# Nanobody variants against a Bacillota DNA-binding protein

The nanobody covers a mostly helical surface of its target, a DNA-binding protein from Bacillota. Leucine, methionine and aromatic side chains form a hydrophobic patch there, alongside lysines, glutamates, a histidine and backbone groups open to hydrogen bonding.

Target sequence: MASYNYMMSADEVAQELNCSKSHAYKLVKAMNKELSAQGYITMAGRIPKAFWAKKMYGYEIAGN

Starting nanobody: QLQLVESGGGLVQPGGSLRLSCEASGFTVGSGGMAWYRQAPGKQRELVAFIFVDGSTSYADSVKGRFTISRDNAKNTVYLQMNSLRPEDTAIYYCAKGGVDSYGGYVVYWGKGTPVTVSS

Structure prediction before any mutation:
Amino acid sequence: MASYNYMMSADEVAQELNCSKSHAYKLVKAMNKELSAQGYITMAGRIPKAFWAKKMYGYEIAGN
Amino acid sequence: QLQLVESGGGLVQPGGSLRLSCEASGFTVGSGGMAWYRQAPGKQRELVAFIFVDGSTSYADSVKGRFTISRDNAKNTVYLQMNSLRPEDTAIYYCAKGGVDSYGGYVVYWGKGTPVTVSS
């Protein structure tokens, strides 16, 4: 579904980093804490793909 | 073209320290996330430490407080400072860079690895 392309789950983070699900959930929680401190509304267990791309690749991915 | 070359591995006694280096060429360190992974014999490669573009870091629980990932942009190098080493840290350590291909797919570029043995 195209409407779900904006968010990454912790399971997708674990797959991308080849790390444990526990590590991925802790990372997603830390990133959401950062986003919340910046005034963004967050969703538990998920992060925006654009935020992930900036952290990982140094660029923005179109929201589609 | 894009290369990652690890060095600094070796034999060390428990409680000792090592500093691993990952020298990059073909891209600028800091332009993307960088990581250290390790693979012990008969096990899958596991994430040890990650440094994000903004300099924030993340560590596996097994190494937290003992290992520190850092980078030096002037030398185009990423480091892993390993303190208080334990026999269970014995593995081949790999430097890795994440990237996105022209189709938006995730790709990982790996170094050749540098072996670390922690033994009395």

Residues are numbered sequentially along each chain, not by an antibody scheme. All structures and binding effects here are computed, and would take experiments to confirm.

In the starting design, binder F52 in CDR2 lies against target L27, M31, W52, K55 and M56. Binder Y37, L47 and F50 gather around target L17, while binder G33 and V53 pair their backbones with those of target M56 and K55.

## Step 1: V100->A

Predicted binding is about the same with V100->A. The CDR3 valine rests on target Y57, whereas the shorter alanine only grazes target Y57 and Y59, so this contact seems to contribute little. The starting design is kept.

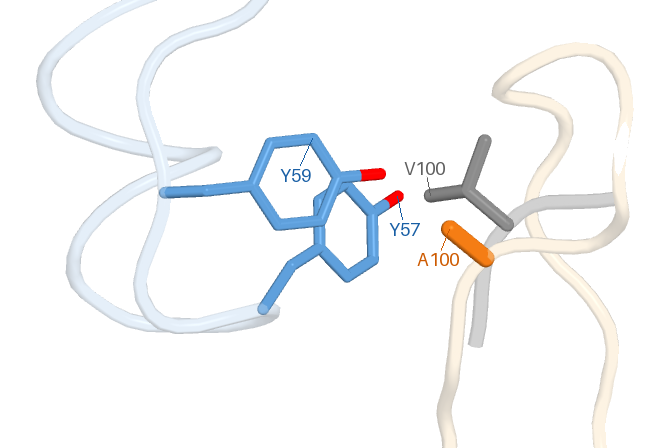
V100->A beside target Y57 and Y59, with the old side chain in gray, the new one in orange and target residues in blue. These views use one predicted model apiece and draw its polar contacts as dashes; some don't hold up in repeat predictions, and the text doesn't count them.

## Step 2: S31->I/G98->M

The S31->I/G98->M variant is expected to be a stronger binder than the start. In CDR1, serine only brushes target Y57 and G58, while isoleucine lies against target Y59 and E60 and makes a backbone hydrogen bond with that tyrosine. In CDR3, glycine hardly reaches target Y57, while methionine lays a flexible, nonpolar side chain over target M56 and Y57.

Binder K97 also gains a salt bridge with target E60, and binder Y106 leaves target M56. Covering more hydrophobic surface plausibly helps, though neither edit is tested alone. Both are carried forward.

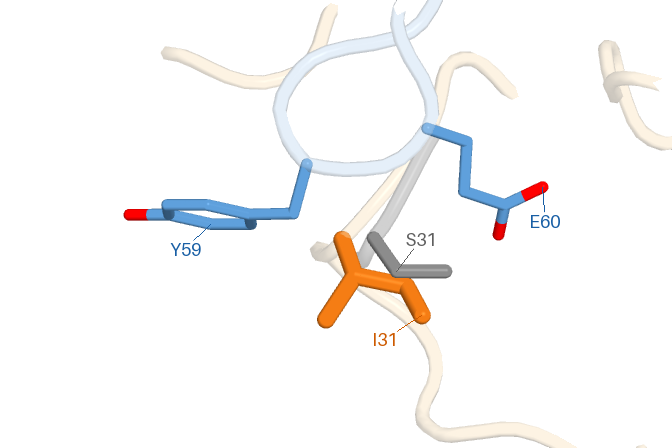
S31->I with target Y59 and E60.

## Step 3: Y59->T/G104->T

With Y59->T/G104->T, predicted affinity is lower than for the best design so far. Binder position 59 only skims target H23 with either side chain, and position 104 has no lasting contact. Binder I31 loses its hold on target Y59, but the edited residues' own contacts do not explain the result. The pair is dropped.

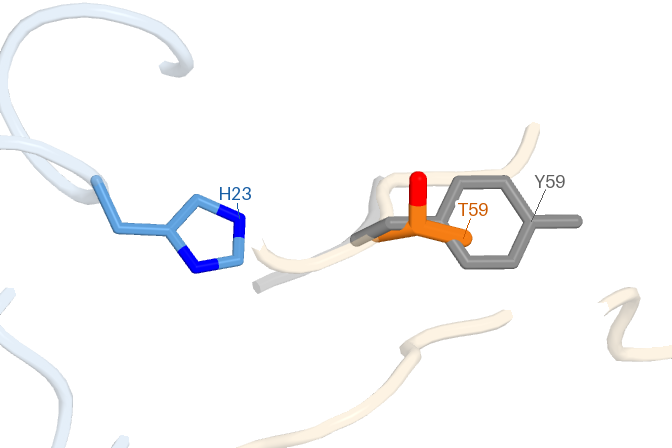
Binder Y59->T near target H23.

## Step 4: Y106->L

Y106->L leaves predicted binding essentially unchanged. Leucine keeps the tyrosine's contact with target Y57 and adds target E16, while binder I31 loses its hydrogen bond and packing with target Y59. An aromatic ring appears unnecessary at this CDR3 position. The edit is not kept.

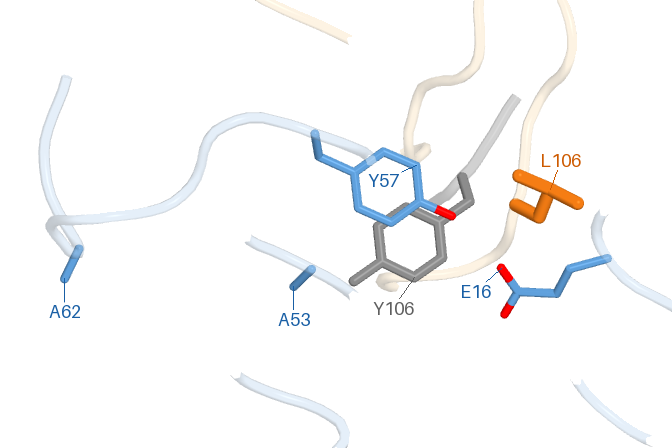
Y106->L among target E16, A53, Y57 and A62.

## Step 5: G33->S/G104->P

The modelled interface deteriorates with G33->S/G104->P. Serine keeps the CDR1 glycine's backbone bond to target M56 and adds packing and another hydrogen bond there. Binder position 104 still makes no steady contact.

Elsewhere, binder I31 parts from target Y59, and binder F52 from target W52. The serine may crowd its neighbours, or the proline may reshape CDR3. Neither is retained.

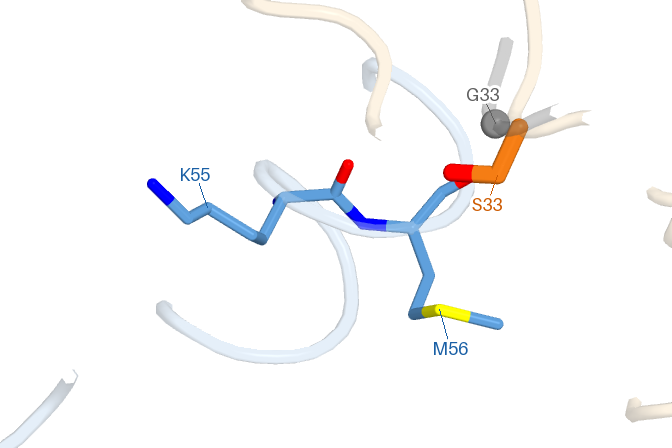
G33->S beside target K55 and M56.

## Step 6: F52->V

The F52->V variant is predicted to bind far worse. Phenylalanine spans target L27, M31, W52, K55 and M56, and with valine the nanobody cannot be placed reliably on the target. A short, branched side chain probably leaves much of this hydrophobic site unfilled. Binder F52 stays.

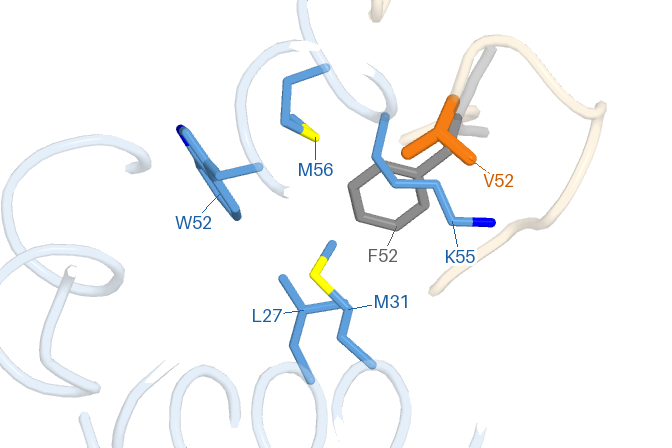
F52->V with target L27, M31, W52, K55 and M56.

## Step 7: S58->Q/V100->W

Predicted binding is sharply reduced by S58->Q/V100->W. In the best design so far, binder S58 hydrogen-bonds to target H23 and binder V100 lightly touches target E60. The variant has no dependable binding geometry. Glutamine may be too long for the histidine bond, or tryptophan too bulky for its site, and both are discarded.

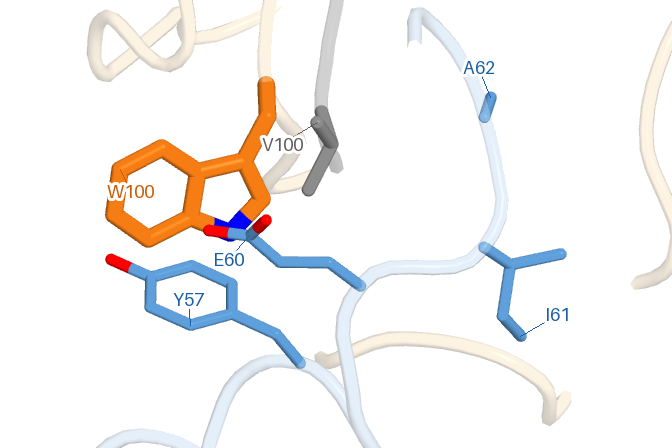
V100->W near target Y57, E60, I61 and A62.

## Step 8: D54->G/S56->T

D54->G/S56->T is expected to give a weaker binder. Both original CDR2 residues engage target K55, the aspartate by a salt bridge and the serine by a hydrogen bond. Glycine merely grazes that lysine, and threonine only brushes target A30 and E34.

The nanobody shifts: its V53 gains a backbone hydrogen bond to target K55, but its I31 loses target Y59 and its F52 loses target W52. These losses apparently outweigh any relief from removing a negative charge near target E34. The edits are left behind.

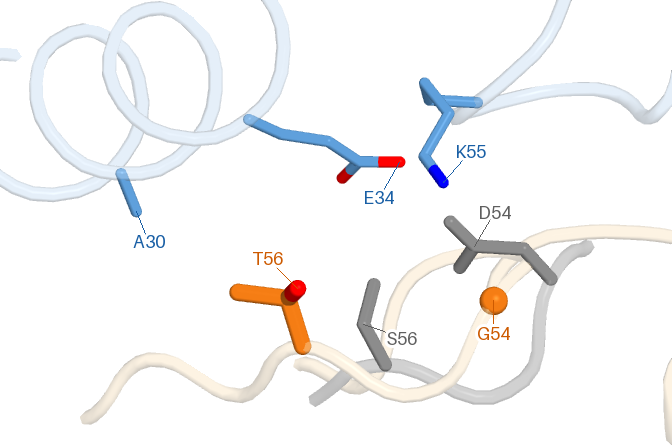
D54->G/S56->T with target A30, E34 and K55.

## Step 9: F50->S/G105->F

Predicted affinity is much lower for F50->S/G105->F. Binder F50 sits against target L17 and M56, while binder G105 has no stable contact, and no trustworthy complex emerges once both change. A small polar serine would probably expose that nonpolar surface, though a new ring in CDR3 could also interfere. The pair is set aside.

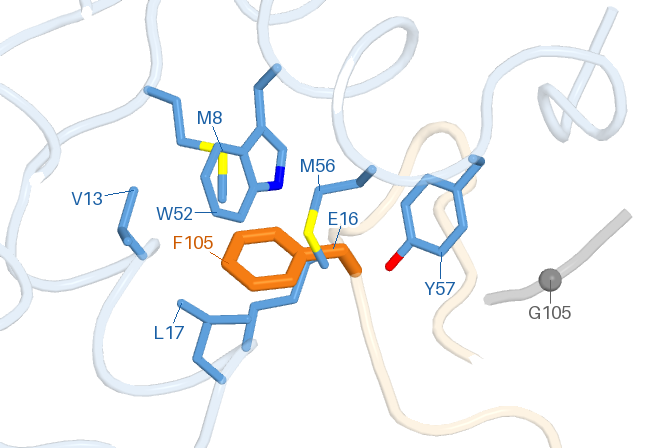
G105->F, with the variant laid onto the earlier design's pose, among target M8, V13, E16, L17, W52, M56 and Y57.

## Step 10: F52->Y

With F52->Y, the modelled interface deteriorates severely. Tyrosine adds only a hydroxyl to the ring that meets target L27, M31, W52, K55 and M56, yet the nanobody's placement becomes uncertain. The site likely lacks room or a hydrogen-bond partner for that group. Phenylalanine is retained.

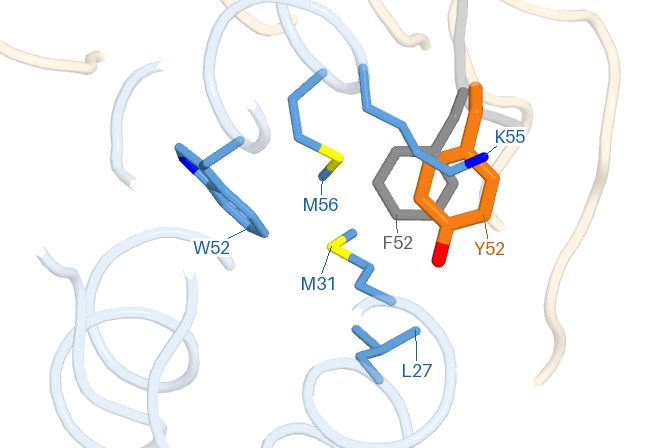
F52->Y against target L27, M31, W52, K55 and M56.

## Step 11: G32->A/S58->Y

The G32->A/S58->Y variant is predicted to bind worse. Beforehand, binder G32 skims target M56 and Y57, and binder S58 bonds to target H23. Afterwards, the complex is too uncertain to read contacts from. Losing the serine's bond is one possible cause, and restricting a flexible CDR1 glycine is another. Neither edit is kept.

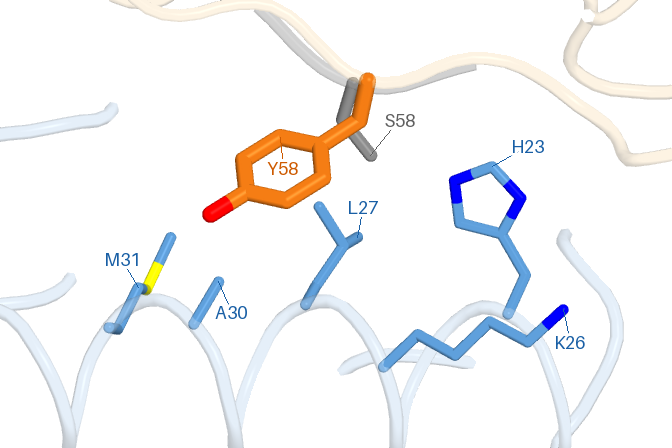
S58->Y beside target H23, K26, L27, A30 and M31.

## Step 12: I31->T

Predicted binding is improved by I31->T. Threonine gives up the isoleucine's backbone bond to target Y59 and its packing against target Y59 and E60, leaving only a faint touch on target Y57. The contacts do not account for the gain, although a small polar residue may suit an exposed position. The edit joins M98 in the best design so far.

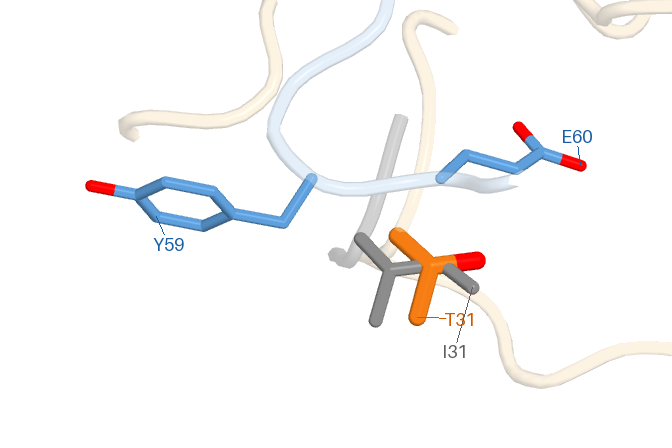
I31->T with target Y59 and E60.

## Step 13: F52->L

F52->L makes predicted affinity far lower. The phenylalanine's contacts with target L27, M31, W52, K55 and M56 give way to a complex with no reliable arrangement. Leucine is also hydrophobic, which suggests that the size and flat shape of the ring matter too. Binder F52 remains.

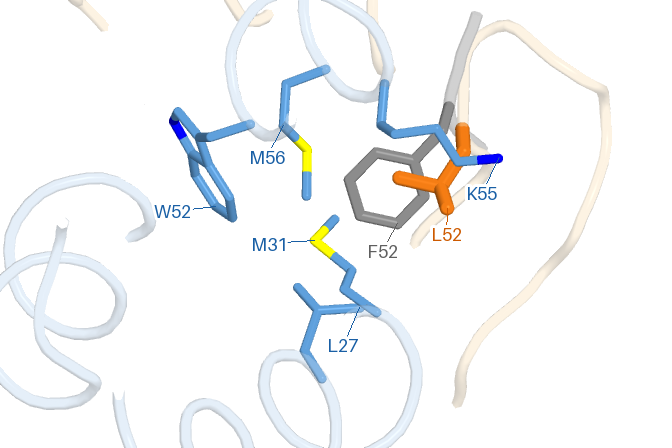
F52->L amid target L27, M31, W52, K55 and M56.

## Step 14: D101->T/Y106->P

The D101->T/Y106->P variant is predicted to bind about as well as the best design so far. Binder position 101 has no persistent contact in either form, and proline at 106 trades the tyrosine's contact with target Y57 for one with target E16. The exchange may be roughly even, and the pair is not adopted.

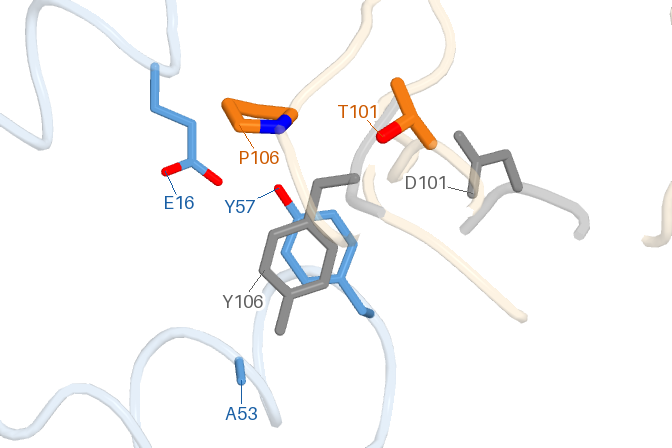
D101->T/Y106->P with target E16, A53 and Y57.

## Step 15: G32->Y/M98->L

G32->Y/M98->L is expected to yield a much weaker binder. Binder M98 covers target M56 and Y57, which binder G32 only just reaches, and the variant finds no well-defined position on the target. Tyrosine may not fit in the glycine's space, or branched leucine may not follow methionine's path. Both edits are dropped.

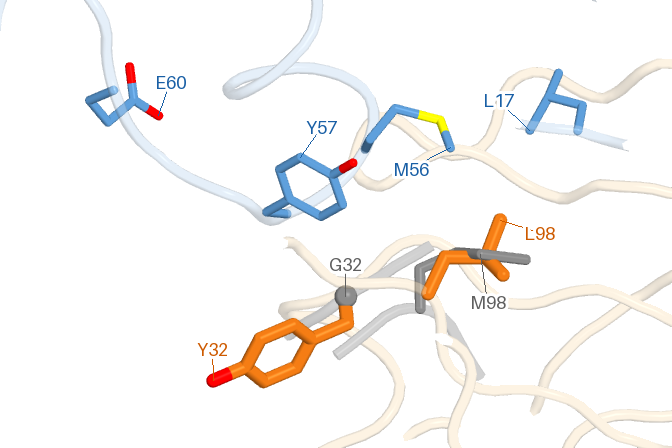
G32->Y/M98->L near target L17, M56, Y57 and E60.

## Step 16: F50->L/Y106->P

The modelled interface improves with F50->L/Y106->P. Leucine preserves the phenylalanine's nonpolar contacts with target L17 and M56. Proline rests on target E16 instead of Y57, and binder V53 and M98 also lose their packing against target Y57.

The same proline makes little difference alongside D101->T in step 14, which hints that leucine fits better at position 50, but that edit is never tested alone. Both edits are carried forward.

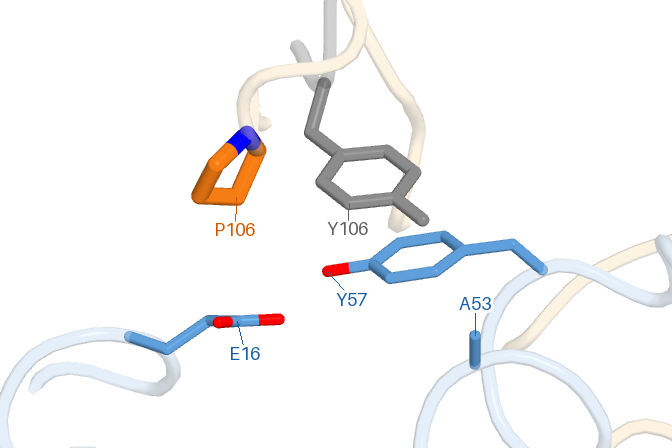
Y106->P beside target E16, A53 and Y57.

## The resulting design: S31->T/F50->L/G98->M/Y106->P

The best design overall comes from step 16. It is predicted to bind far better than the start, and its interface is modelled with moderate confidence.

Final nanobody: QLQLVESGGGLVQPGGSLRLSCEASGFTVGTGGMAWYRQAPGKQRELVALIFVDGSTSYADSVKGRFTISRDNAKNTVYLQMNSLRPEDTAIYYCAKMGVDSYGGPVVYWGKGTPVTVSS

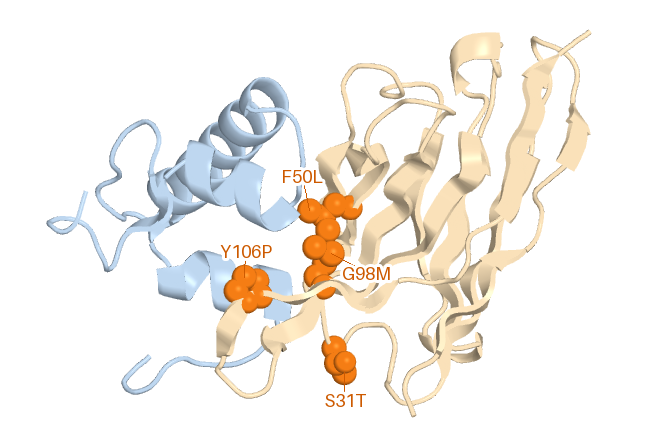
The whole final complex, with the target in pale blue, the binder in pale orange and side chains that differ from the start as orange spheres.

## What this target wants from a binder

The predictions favor phenylalanine at binder position 52, against the target's L27, M31, W52, K55 and M56. They also favor nonpolar side chains around target M56, with leucine at binder 50 and methionine at binder 98, though each arrives with a partner edit. Binder Y37 and L47 cover target L17, and binder G33, R45 and V53 supply backbone hydrogen bonds.

Around this core, the favored design keeps short polar residues: binder D54 and S56 for target K55, binder S58 for target H23, and binder D61 for target K26. Threonine is preferred to isoleucine at binder 31 despite making less contact, and binder 106 tolerates leucine or proline.

The clearest thing to avoid is replacing binder F52, since valine, leucine and tyrosine each greatly reduce predicted binding. Paired edits also argue, less directly, against serine at binder 50, larger residues at binder 58, giving up the side-chain bonds to target K55, and replacing the binder's glycines at 32, 33, 104 and 105.